Scientist: What is the target?

Colleague: A Sel1 repeat family protein from Prevotellaceae, possibly a single domain of it. The site is mostly helical, with a little loop.

Scientist: The target sequence is: MKNLWRTFFGFSDNGADETFAQALERAKHLLEINNYEDACRVLKYAEKYGNAEGMYQYGWCCWRGTGVVEDAVKAVRLWQKAASMGYQPAIRRCESIKDFIASIQ

The starting binder, a nanobody numbered sequentially along its chain, is: EVQLVESGGGLVQPGGSLRLSCAASDYTSDILYTGWYRQAPGKGREFVAAILSDGSLRYADSVKGRFTISRDNSKNTVYLQMNSLRAEDTAVYYCAALLRYDIDPFYWGQGTQVTVSS

Predicted structure:
């Protein structure tokens, strides 16, 4: 398990094992330059690593269908989990779309 | 930004039918979700029916089997066919939309009155 990250995400510039937090910063940059496919290769593991910011970002990818197939219900699930962990942007998103969330329960 | 305009409301007898329309401004495939909601006097807003961009449909239990939601993409319009109307269906009906790329909250129409009375 420890080196599984290297198989999927690569290494830091100095050769040390990359943490999920470091990979997330690269993924956010990849999103900024519209490289959704490479960003989502990292972001899809956010839930496994318990990273609320990563889940929030991956939720947007699912909502928009960027780098993954569009899935609005999955996006909400990810945002709700990130919100349950106290991540403020996810809390605000869930509040702003509460009527949508009600429609899919 | 999108504007939603509801139409098709009116007065109808119990057992009657109405078709509501929700027309979006000159706005295309960026709508991910169109939902119908209703609010009766003195009550909270409640969900009625919805259509998502992937074609999936949702209905509240109280309207299932009586109401049908559909979409005409060529007209940017979502319809709510309401059959077997009952007095308890009396409400202002609102359409609402969520967009794919916009992080803003729901866009809401102004509402159309549906009154079911003998």
């Amino acid at each position: 398990m420890k080196n599984l990250w290297r198989t999927f995400f690569g290494f830091s510039d100095n050769g040390a094992d990359e943490t999920f937090a470091q990979a997330l910063e690269r993924a956010k940059h990849l999103l900024e330059i519209n490289n959704y496919e490479d960003a989502c290769r990292v972001l899809k593991y956010a839930e496994k690593y318990g990273n609320a910011e990563g889940m929030y970002q991956y939720g947007w990818c699912c909502w928009r269908g960027t780098g993954v197939v569009e899935d609005a219900v999955k996006a909400v699930r990810l945002w709700q989990k990130a919100a349950s962990m106290g991540y403020q942007p996810a809390i605000r998103r869930c509040e702003s779309i509460k009527d949508f969330i009600a429609s899919i329960q | 930004e999108v504007q939603l305009v509801e139409s098709g409301g009116g007065l109808v007898q119990p057992g009657g039918s109405l078709r509501l329309s929700c027309a979006a401004s000159d706005y295309t495939s960026d709508i991910l979700y169109t939902g119908w909601y209703r609010q009766a006097p003195g009550k909270g807003r409640e969900f009625v029916a919805a259509i998502l961009s992937d074609g999936s449909l949702r209905y509240a239990d109280s309207v299932k089997g009586r109401f049908t939601i559909s979409r005409d993409n060529s007209k940017n319009t979502v319809y709510l066919q309401m059959n077997s109307l009952r007095a308890e269906d009396t409400a202002v009906y609102y359409c609402a939309a969520l967009l794919r790329y916009d992080i803003d909250p729901f866009y809401w129409g102004q509402g159309t009155q549906v009154t079911v009375s003998s």

Colleague: The target's helices present W60, W63, R64, A72, V73, R93, S96, I97, D99, F100, S103 and I104, and loop residues T66 and E70 complete the site. Every structure and every gain, loss or tie here is computed, not measured.

Scientist: Each trial is compared with the template, the best design so far. The first is P105H in the binder's CDR3, where proline rests against target S96. Does it impair binding?

Colleague: No, predicted binding is left intact. Histidine finds no steady partner, so the S96 contact seems dispensable. The template keeps proline.

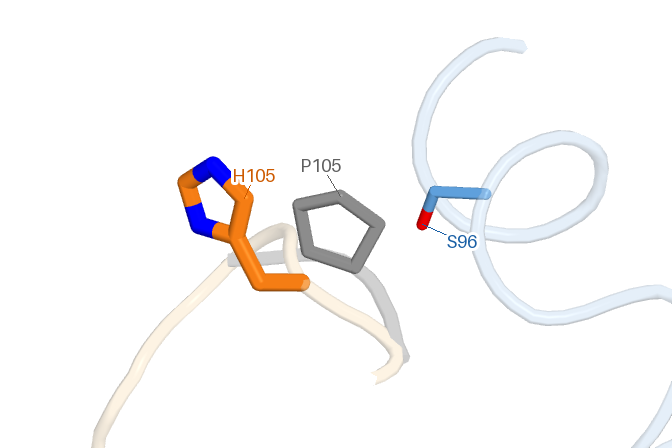
P105H beside target S96, with the old side chain gray, the new one orange and target residues blue. Throughout, dashed lines are the polar contacts of just the one model drawn; the text follows the consensus of the predictions, so the two can differ.

Scientist: In CDR1, binder L32 lies against target W63. Is L32V affinity-enhancing, affinity-reducing or neutral?

Colleague: Strongly affinity-enhancing in the prediction, and it enters the template. Valine still meets W63, and binder R100 gains a backbone hydrogen bond to target R64. The shorter side chain may let CDR3 settle more snugly.

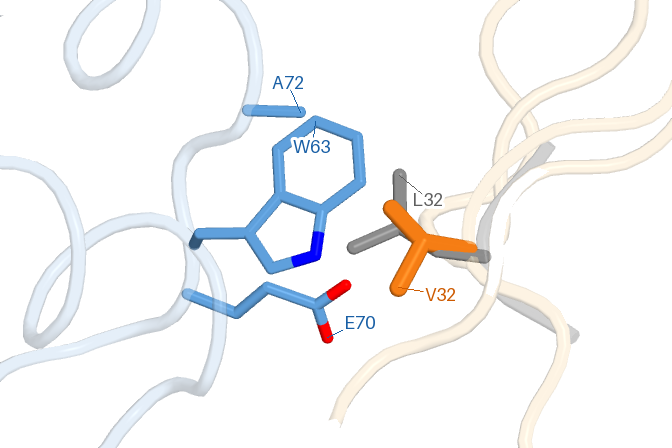
L32V with target W63, E70 and A72.

Scientist: Binder S53, in CDR2, hydrogen-bonds to target E70. Is binding preserved with S53T?

Colleague: No, predicted binding is reduced, so serine stays. Threonine keeps the bond, and binder R58 even gains one to the backbone of target S103. The contacts don't explain the loss.

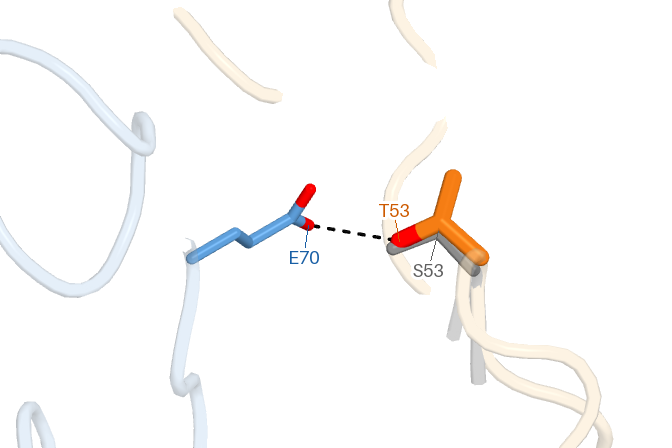
S53T beside target E70.

Scientist: That CDR2 residue, R58, leans on target I104. Is R58Y a better, worse or equivalent binder?

Colleague: A better predicted binder, and the new template. Tyrosine keeps the I104 contact, though binder Y33 stops packing against target S103 and binder W108 leaves target D99. An aromatic ring probably suits greasy isoleucine better than a charged chain does.

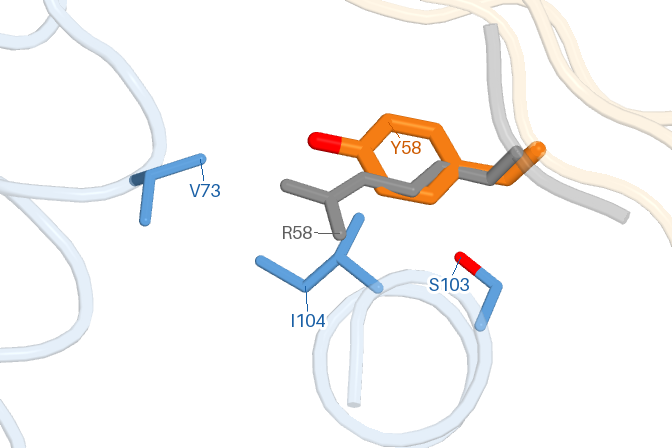
R58Y with target V73, S103 and I104.

Scientist: Binder F106, in CDR3, touches target I97, D99 and F100. Does F106K impair binding?

Colleague: No, predicted binding is about the same, and the template is unchanged. Lysine holds no steady contact, which suggests that phenylalanine contributes less than its position implies.

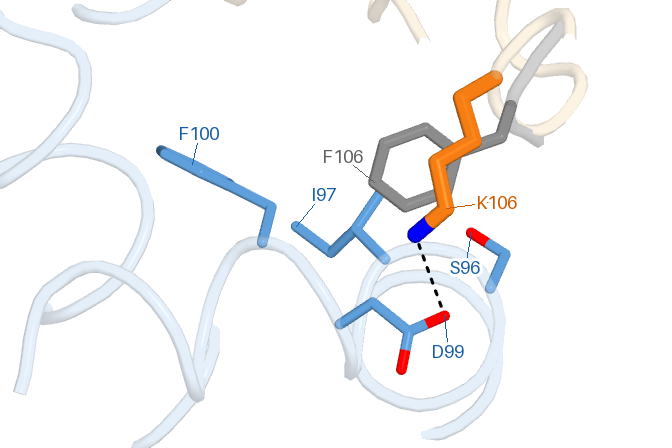
F106K with target S96, I97, D99 and F100.

Scientist: How would you classify Y58K, which replaces the binder's tyrosine against target I104?

Colleague: Affinity-reducing, by prediction, so tyrosine remains. Lysine only grazes target S103, and binder L52 loses a contact with target F100. Both positively charged residues trail tyrosine here, consistent with a preference for a nonpolar face.

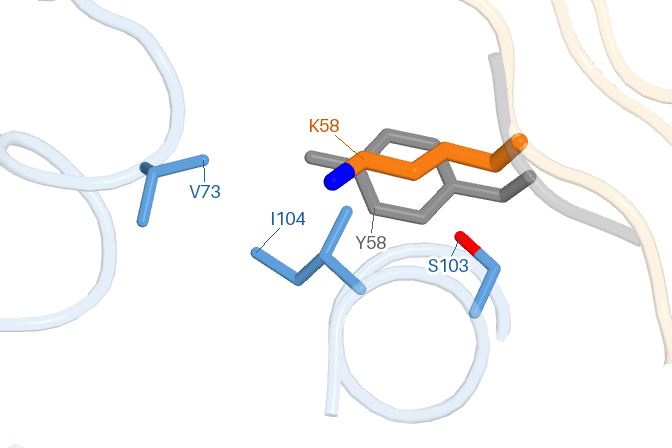
Y58K with target V73, S103 and I104.

Scientist: Next come Y33M, Y58L and L98W together. Binder Y33, in CDR1, touches target F100 and hydrogen-bonds to S103. Binder Y58 meets target I104, and binder L98, in CDR3, nestles against target W63, I97 and F100. Is binding preserved?

Colleague: No, predicted binding falls sharply, and none is kept. No reliable pose emerges. Losing the Y33 hydroxyl or forcing in tryptophan could hurt, but the mutations can't be separated.

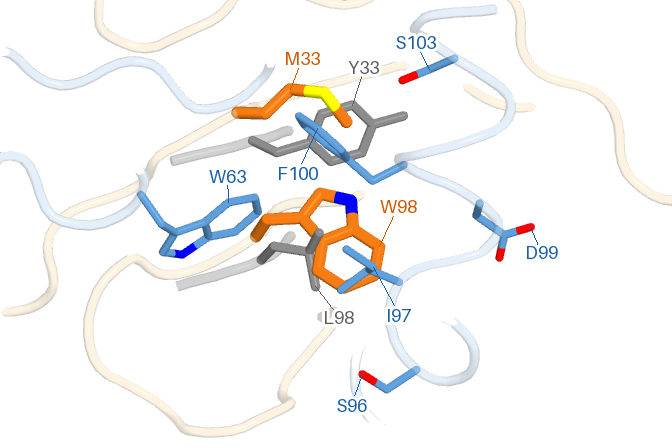
L98W and Y33M with target W63, I97, F100 and S103.

Scientist: Binder Y101, in CDR3, lies along target R64 and bonds to it through its own backbone. How does Y101S compare?

Colleague: It is a worse predicted binder and is dropped. Serine hardly reaches R64, and the backbone bond disappears. A broad ring against arginine probably steadies this stretch of loop.

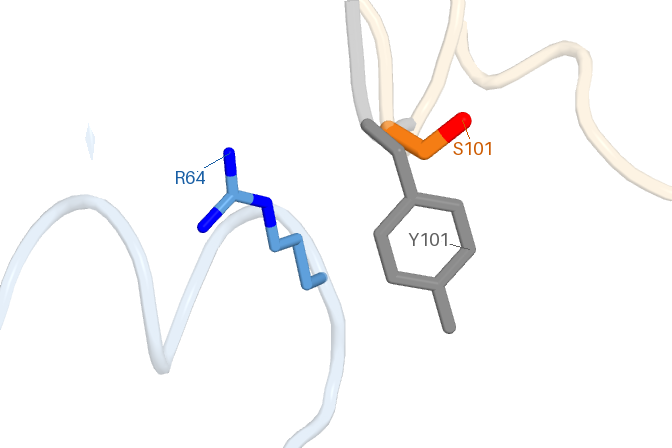
Y101S beside target R64.

Scientist: Binder L52, in CDR2, contacts target F100. Does L52F impair binding?

Colleague: Yes, predicted binding is badly impaired, so leucine stays. Phenylalanine touches target A72 as well as F100, but that reach may come with crowding.

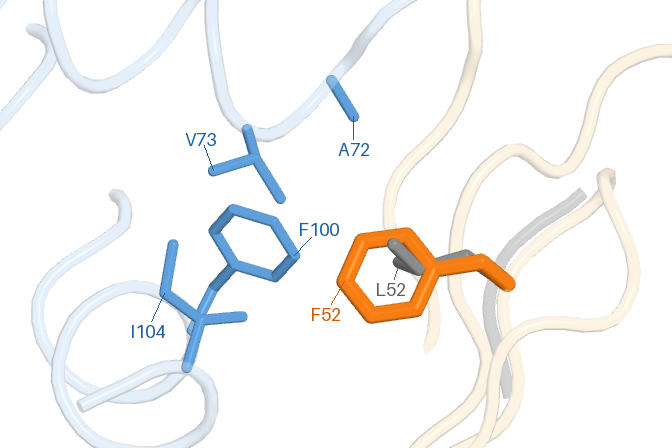
L52F with target A72, V73, F100 and I104.

Scientist: How do you classify L98I, at the binder leucine against target W63, I97 and F100?

Colleague: Strongly affinity-reducing in the model, and discarded. Isoleucine keeps those partners and binder Y33 packs against target S103 again, but binder I103 loses target W60. Branching closer to the backbone may shift CDR3.

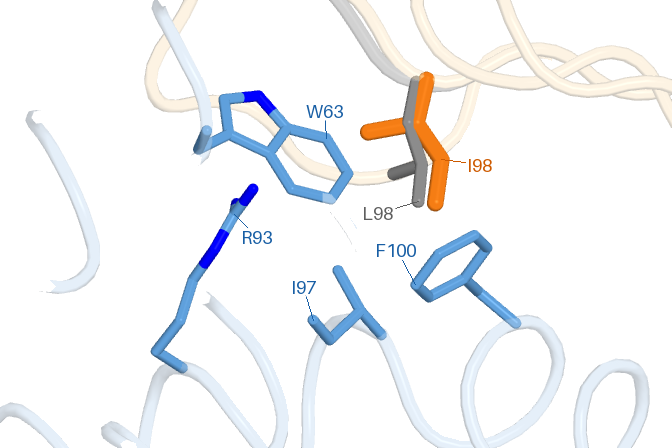
L98I with target W63, R93, I97 and F100.

Scientist: Now L98S, D102R and D104N, all in CDR3. The leucine sits in that same hydrophobic patch. Binder D102 brushes target W60 and R93, and binder D104 brushes R93. Is binding preserved?

Colleague: No, it is predicted to be much weaker, with no trustworthy pose, so the template stands. Removing a hydrophobic anchor and two negative charges near an arginine could each contribute.

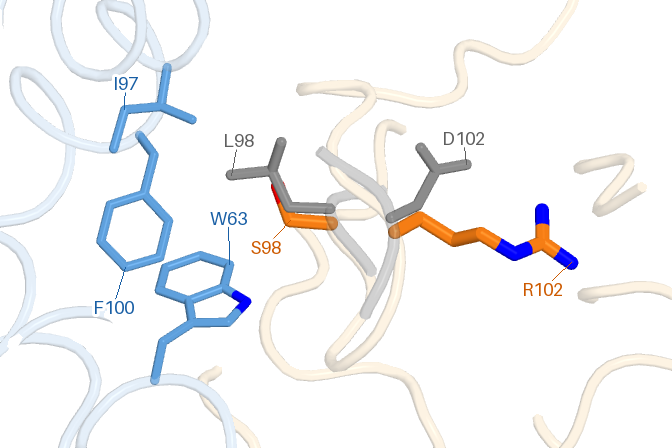
L98S and D102R with target W63, I97 and F100.

Scientist: What about L52Y, replacing the binder leucine that touches target F100: better, worse or equivalent?

Colleague: A far worse predicted binder, also set aside. The model can't place it with confidence. Both aromatic replacements fare poorly, suggesting limited room.

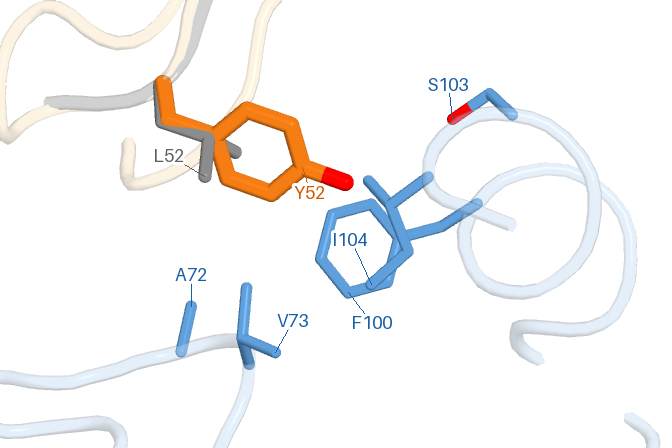
L52Y laid onto the template's pose, with target A72, V73, F100, S103 and I104.

Scientist: S53Q replaces the binder serine that hydrogen-bonds to target E70. Does it impair binding?

Colleague: Yes, predicted binding is impaired, and serine is retained. Glutamine touches E70 without the hydrogen bond. Since threonine loses ground even with that bond, small size may matter too.

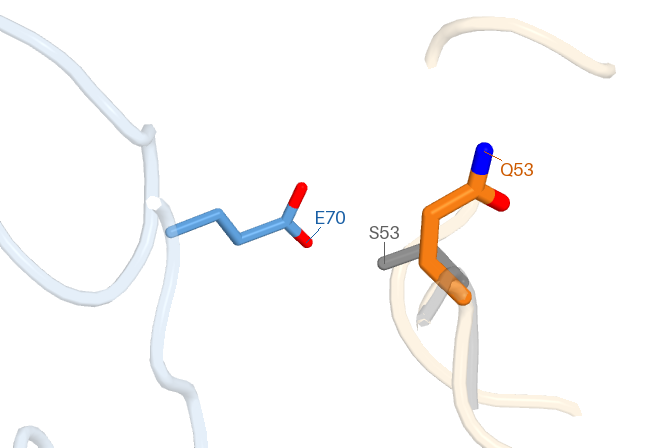
S53Q beside target E70.

Scientist: How would you classify Y101F, at the binder tyrosine that rests on target R64 and makes a backbone bond to it?

Colleague: Neutral in the prediction, so the template keeps tyrosine. Phenylalanine maintains both interactions, though binder I103 loses a backbone bond to target R93. The ring seems to matter more than the hydroxyl.

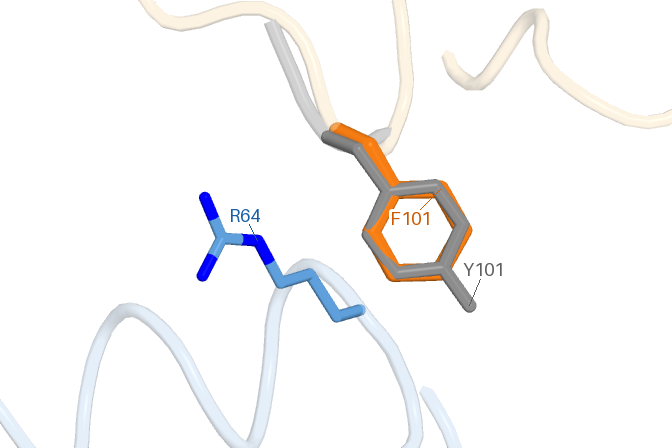
Y101F beside target R64.

Scientist: Take S53R, L99I and R100T together. Binder S53 bonds to target E70. In CDR3, binder L99 makes a backbone bond to target W63. Binder R100 makes backbone bonds to W63 and R64, lies against R64 and forms a salt bridge with E70. Is binding preserved?

Colleague: No, predicted binding drops steeply, and all are dropped. The backbone bonds survive, and the salt bridge to E70 now comes from binder R53. Relocating it may not compensate, or arginine may be too large there; no single mutation can be blamed.

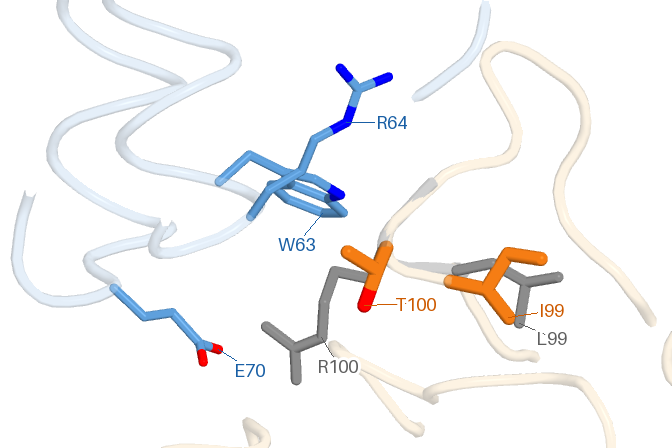
R100T and L99I with target W63, R64 and E70.

Scientist: Is L98F better, worse or equivalent to the binder's leucine against target W63, I97 and F100?

Colleague: A much worse predicted binder, so leucine stays. The ring keeps those partners and binder Y33 regains packing with target S103, but binder F106 loses target I97 and F100. Taken with isoleucine, this suggests that shape matters beyond hydrophobicity.

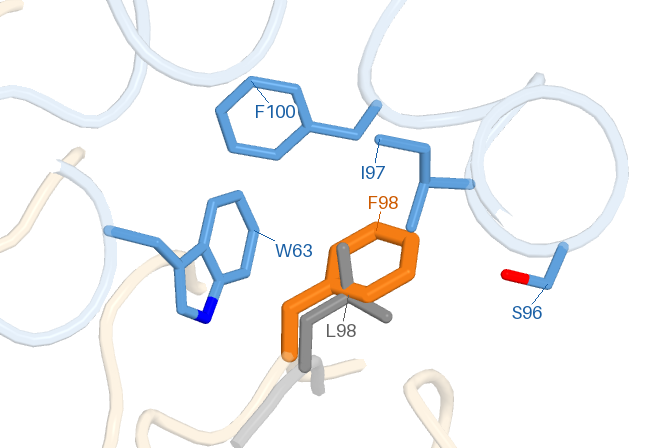
L98F with target W63, S96, I97 and F100.

Scientist: Next are Y101W, I103P and F106M in CDR3. Binder Y101 has its packing and backbone bond with target R64. Binder I103 touches target W60 and makes a backbone bond to R93, while binder F106 covers target I97, D99 and F100. Do they impair binding?

Colleague: No, they improve predicted binding, and all enter the template. Tryptophan keeps the R64 interactions and reaches target T66. Proline still meets W60, and methionine keeps phenylalanine's partners. Binder D104 now supplies the backbone bond to R93, and binder W108 returns to target D99. A broader ring and a stiffer loop may help, but the credit belongs to the set.

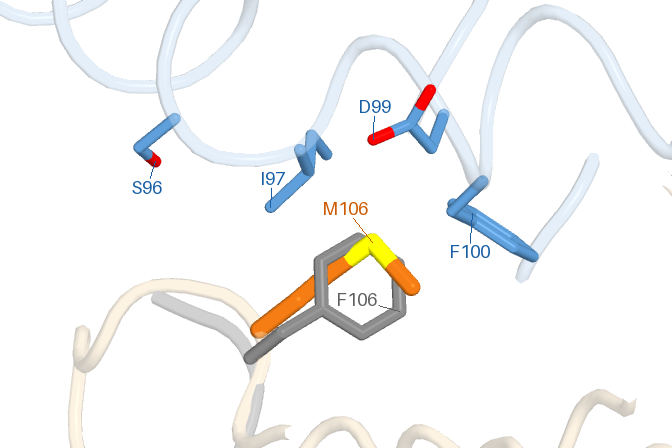
F106M with target S96, I97, D99 and F100.

Scientist: Binder Y33 touches target F100 and hydrogen-bonds to target S103. How do you classify Y33Q?

Colleague: Predicted to be strongly affinity-reducing, so tyrosine remains. Glutamine touches F100 but misses the S103 bond, and binder R100 loses a bond to target R64's backbone. Tyrosine probably offers both the right reach and a packing surface.

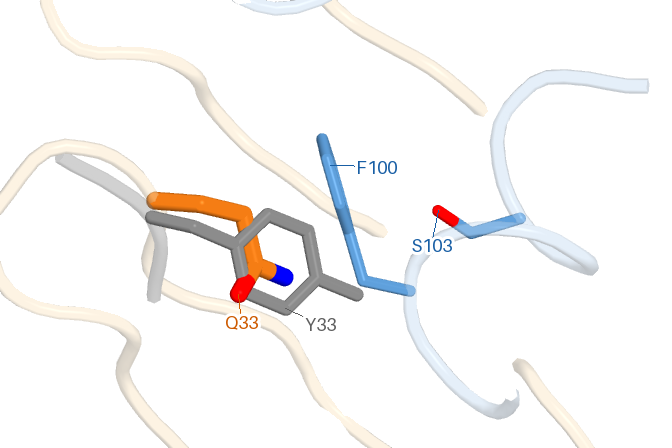
Y33Q with target F100 and S103.

Scientist: Consider Y33H, W101R and P103I. Binder Y33 has those same partners, binder W101 bonds to target R64 and covers it and T66, and binder P103 meets target W60. Is binding preserved?

Colleague: No, it is greatly reduced in the prediction, and the template stands. Histidine keeps F100 without the S103 bond, arginine scarcely touches R64, and isoleucine retains W60. Binder R100 loses its hydrogen bonds with R64, and binder D104 its bond to target R93. Charge repulsion and the missing hydroxyl are plausible causes, though neither is isolated.

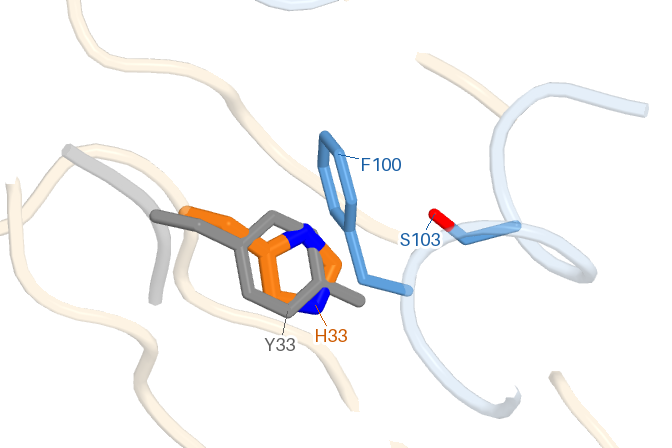
Y33H with target F100 and S103.

Scientist: Which design is best overall?

Colleague: The one carrying L32V, R58Y, Y101W, I103P and F106M. It is predicted to bind far better than the start, with a confidently modelled interface.

Its sequence is: EVQLVESGGGLVQPGGSLRLSCAASDYTSDIVYTGWYRQAPGKGREFVAAILSDGSLYYADSVKGRFTISRDNSKNTVYLQMNSLRAEDTAVYYCAALLRWDPDPMYWGQGTQVTVSS

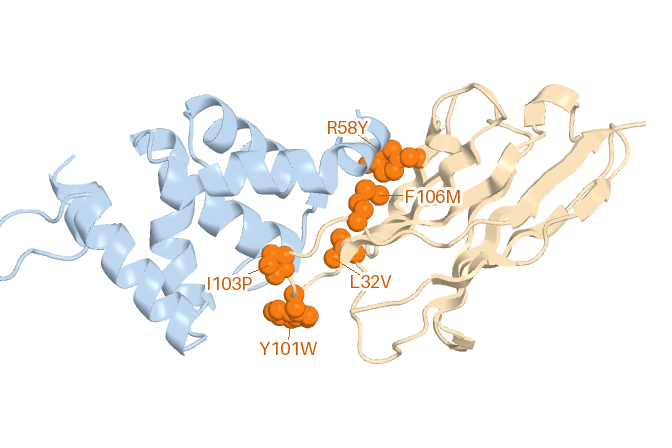
The final complex, with the target pale blue, the binder pale orange and the side chains that differ from the start as orange spheres.

Scientist: So what does this target want from a binder?

Colleague: The predictions favor closely fitted hydrophobic side chains around target W63, I97 and F100: valine at binder position 32 and leucines at 52 and 98. They favor tyrosine at binder 33, spanning target F100 and S103, and at 58, against target I104. Target E70 pairs with a small serine at binder 53 and with binder R100, although that arginine is never changed alone. Target R64 suits an aromatic ring at binder 101, beside CDR3's backbone bonds to W63 and R64. Binder positions 105 and 106 look more forgiving, and tryptophan 101, proline 103 and methionine 106 are supported only as a group.

The predictions argue against aromatics at binder 52, reshaping the leucine at 98, enlarging 53, positive charge at 58, and giving up the tyrosine at 33 or the ring at 101.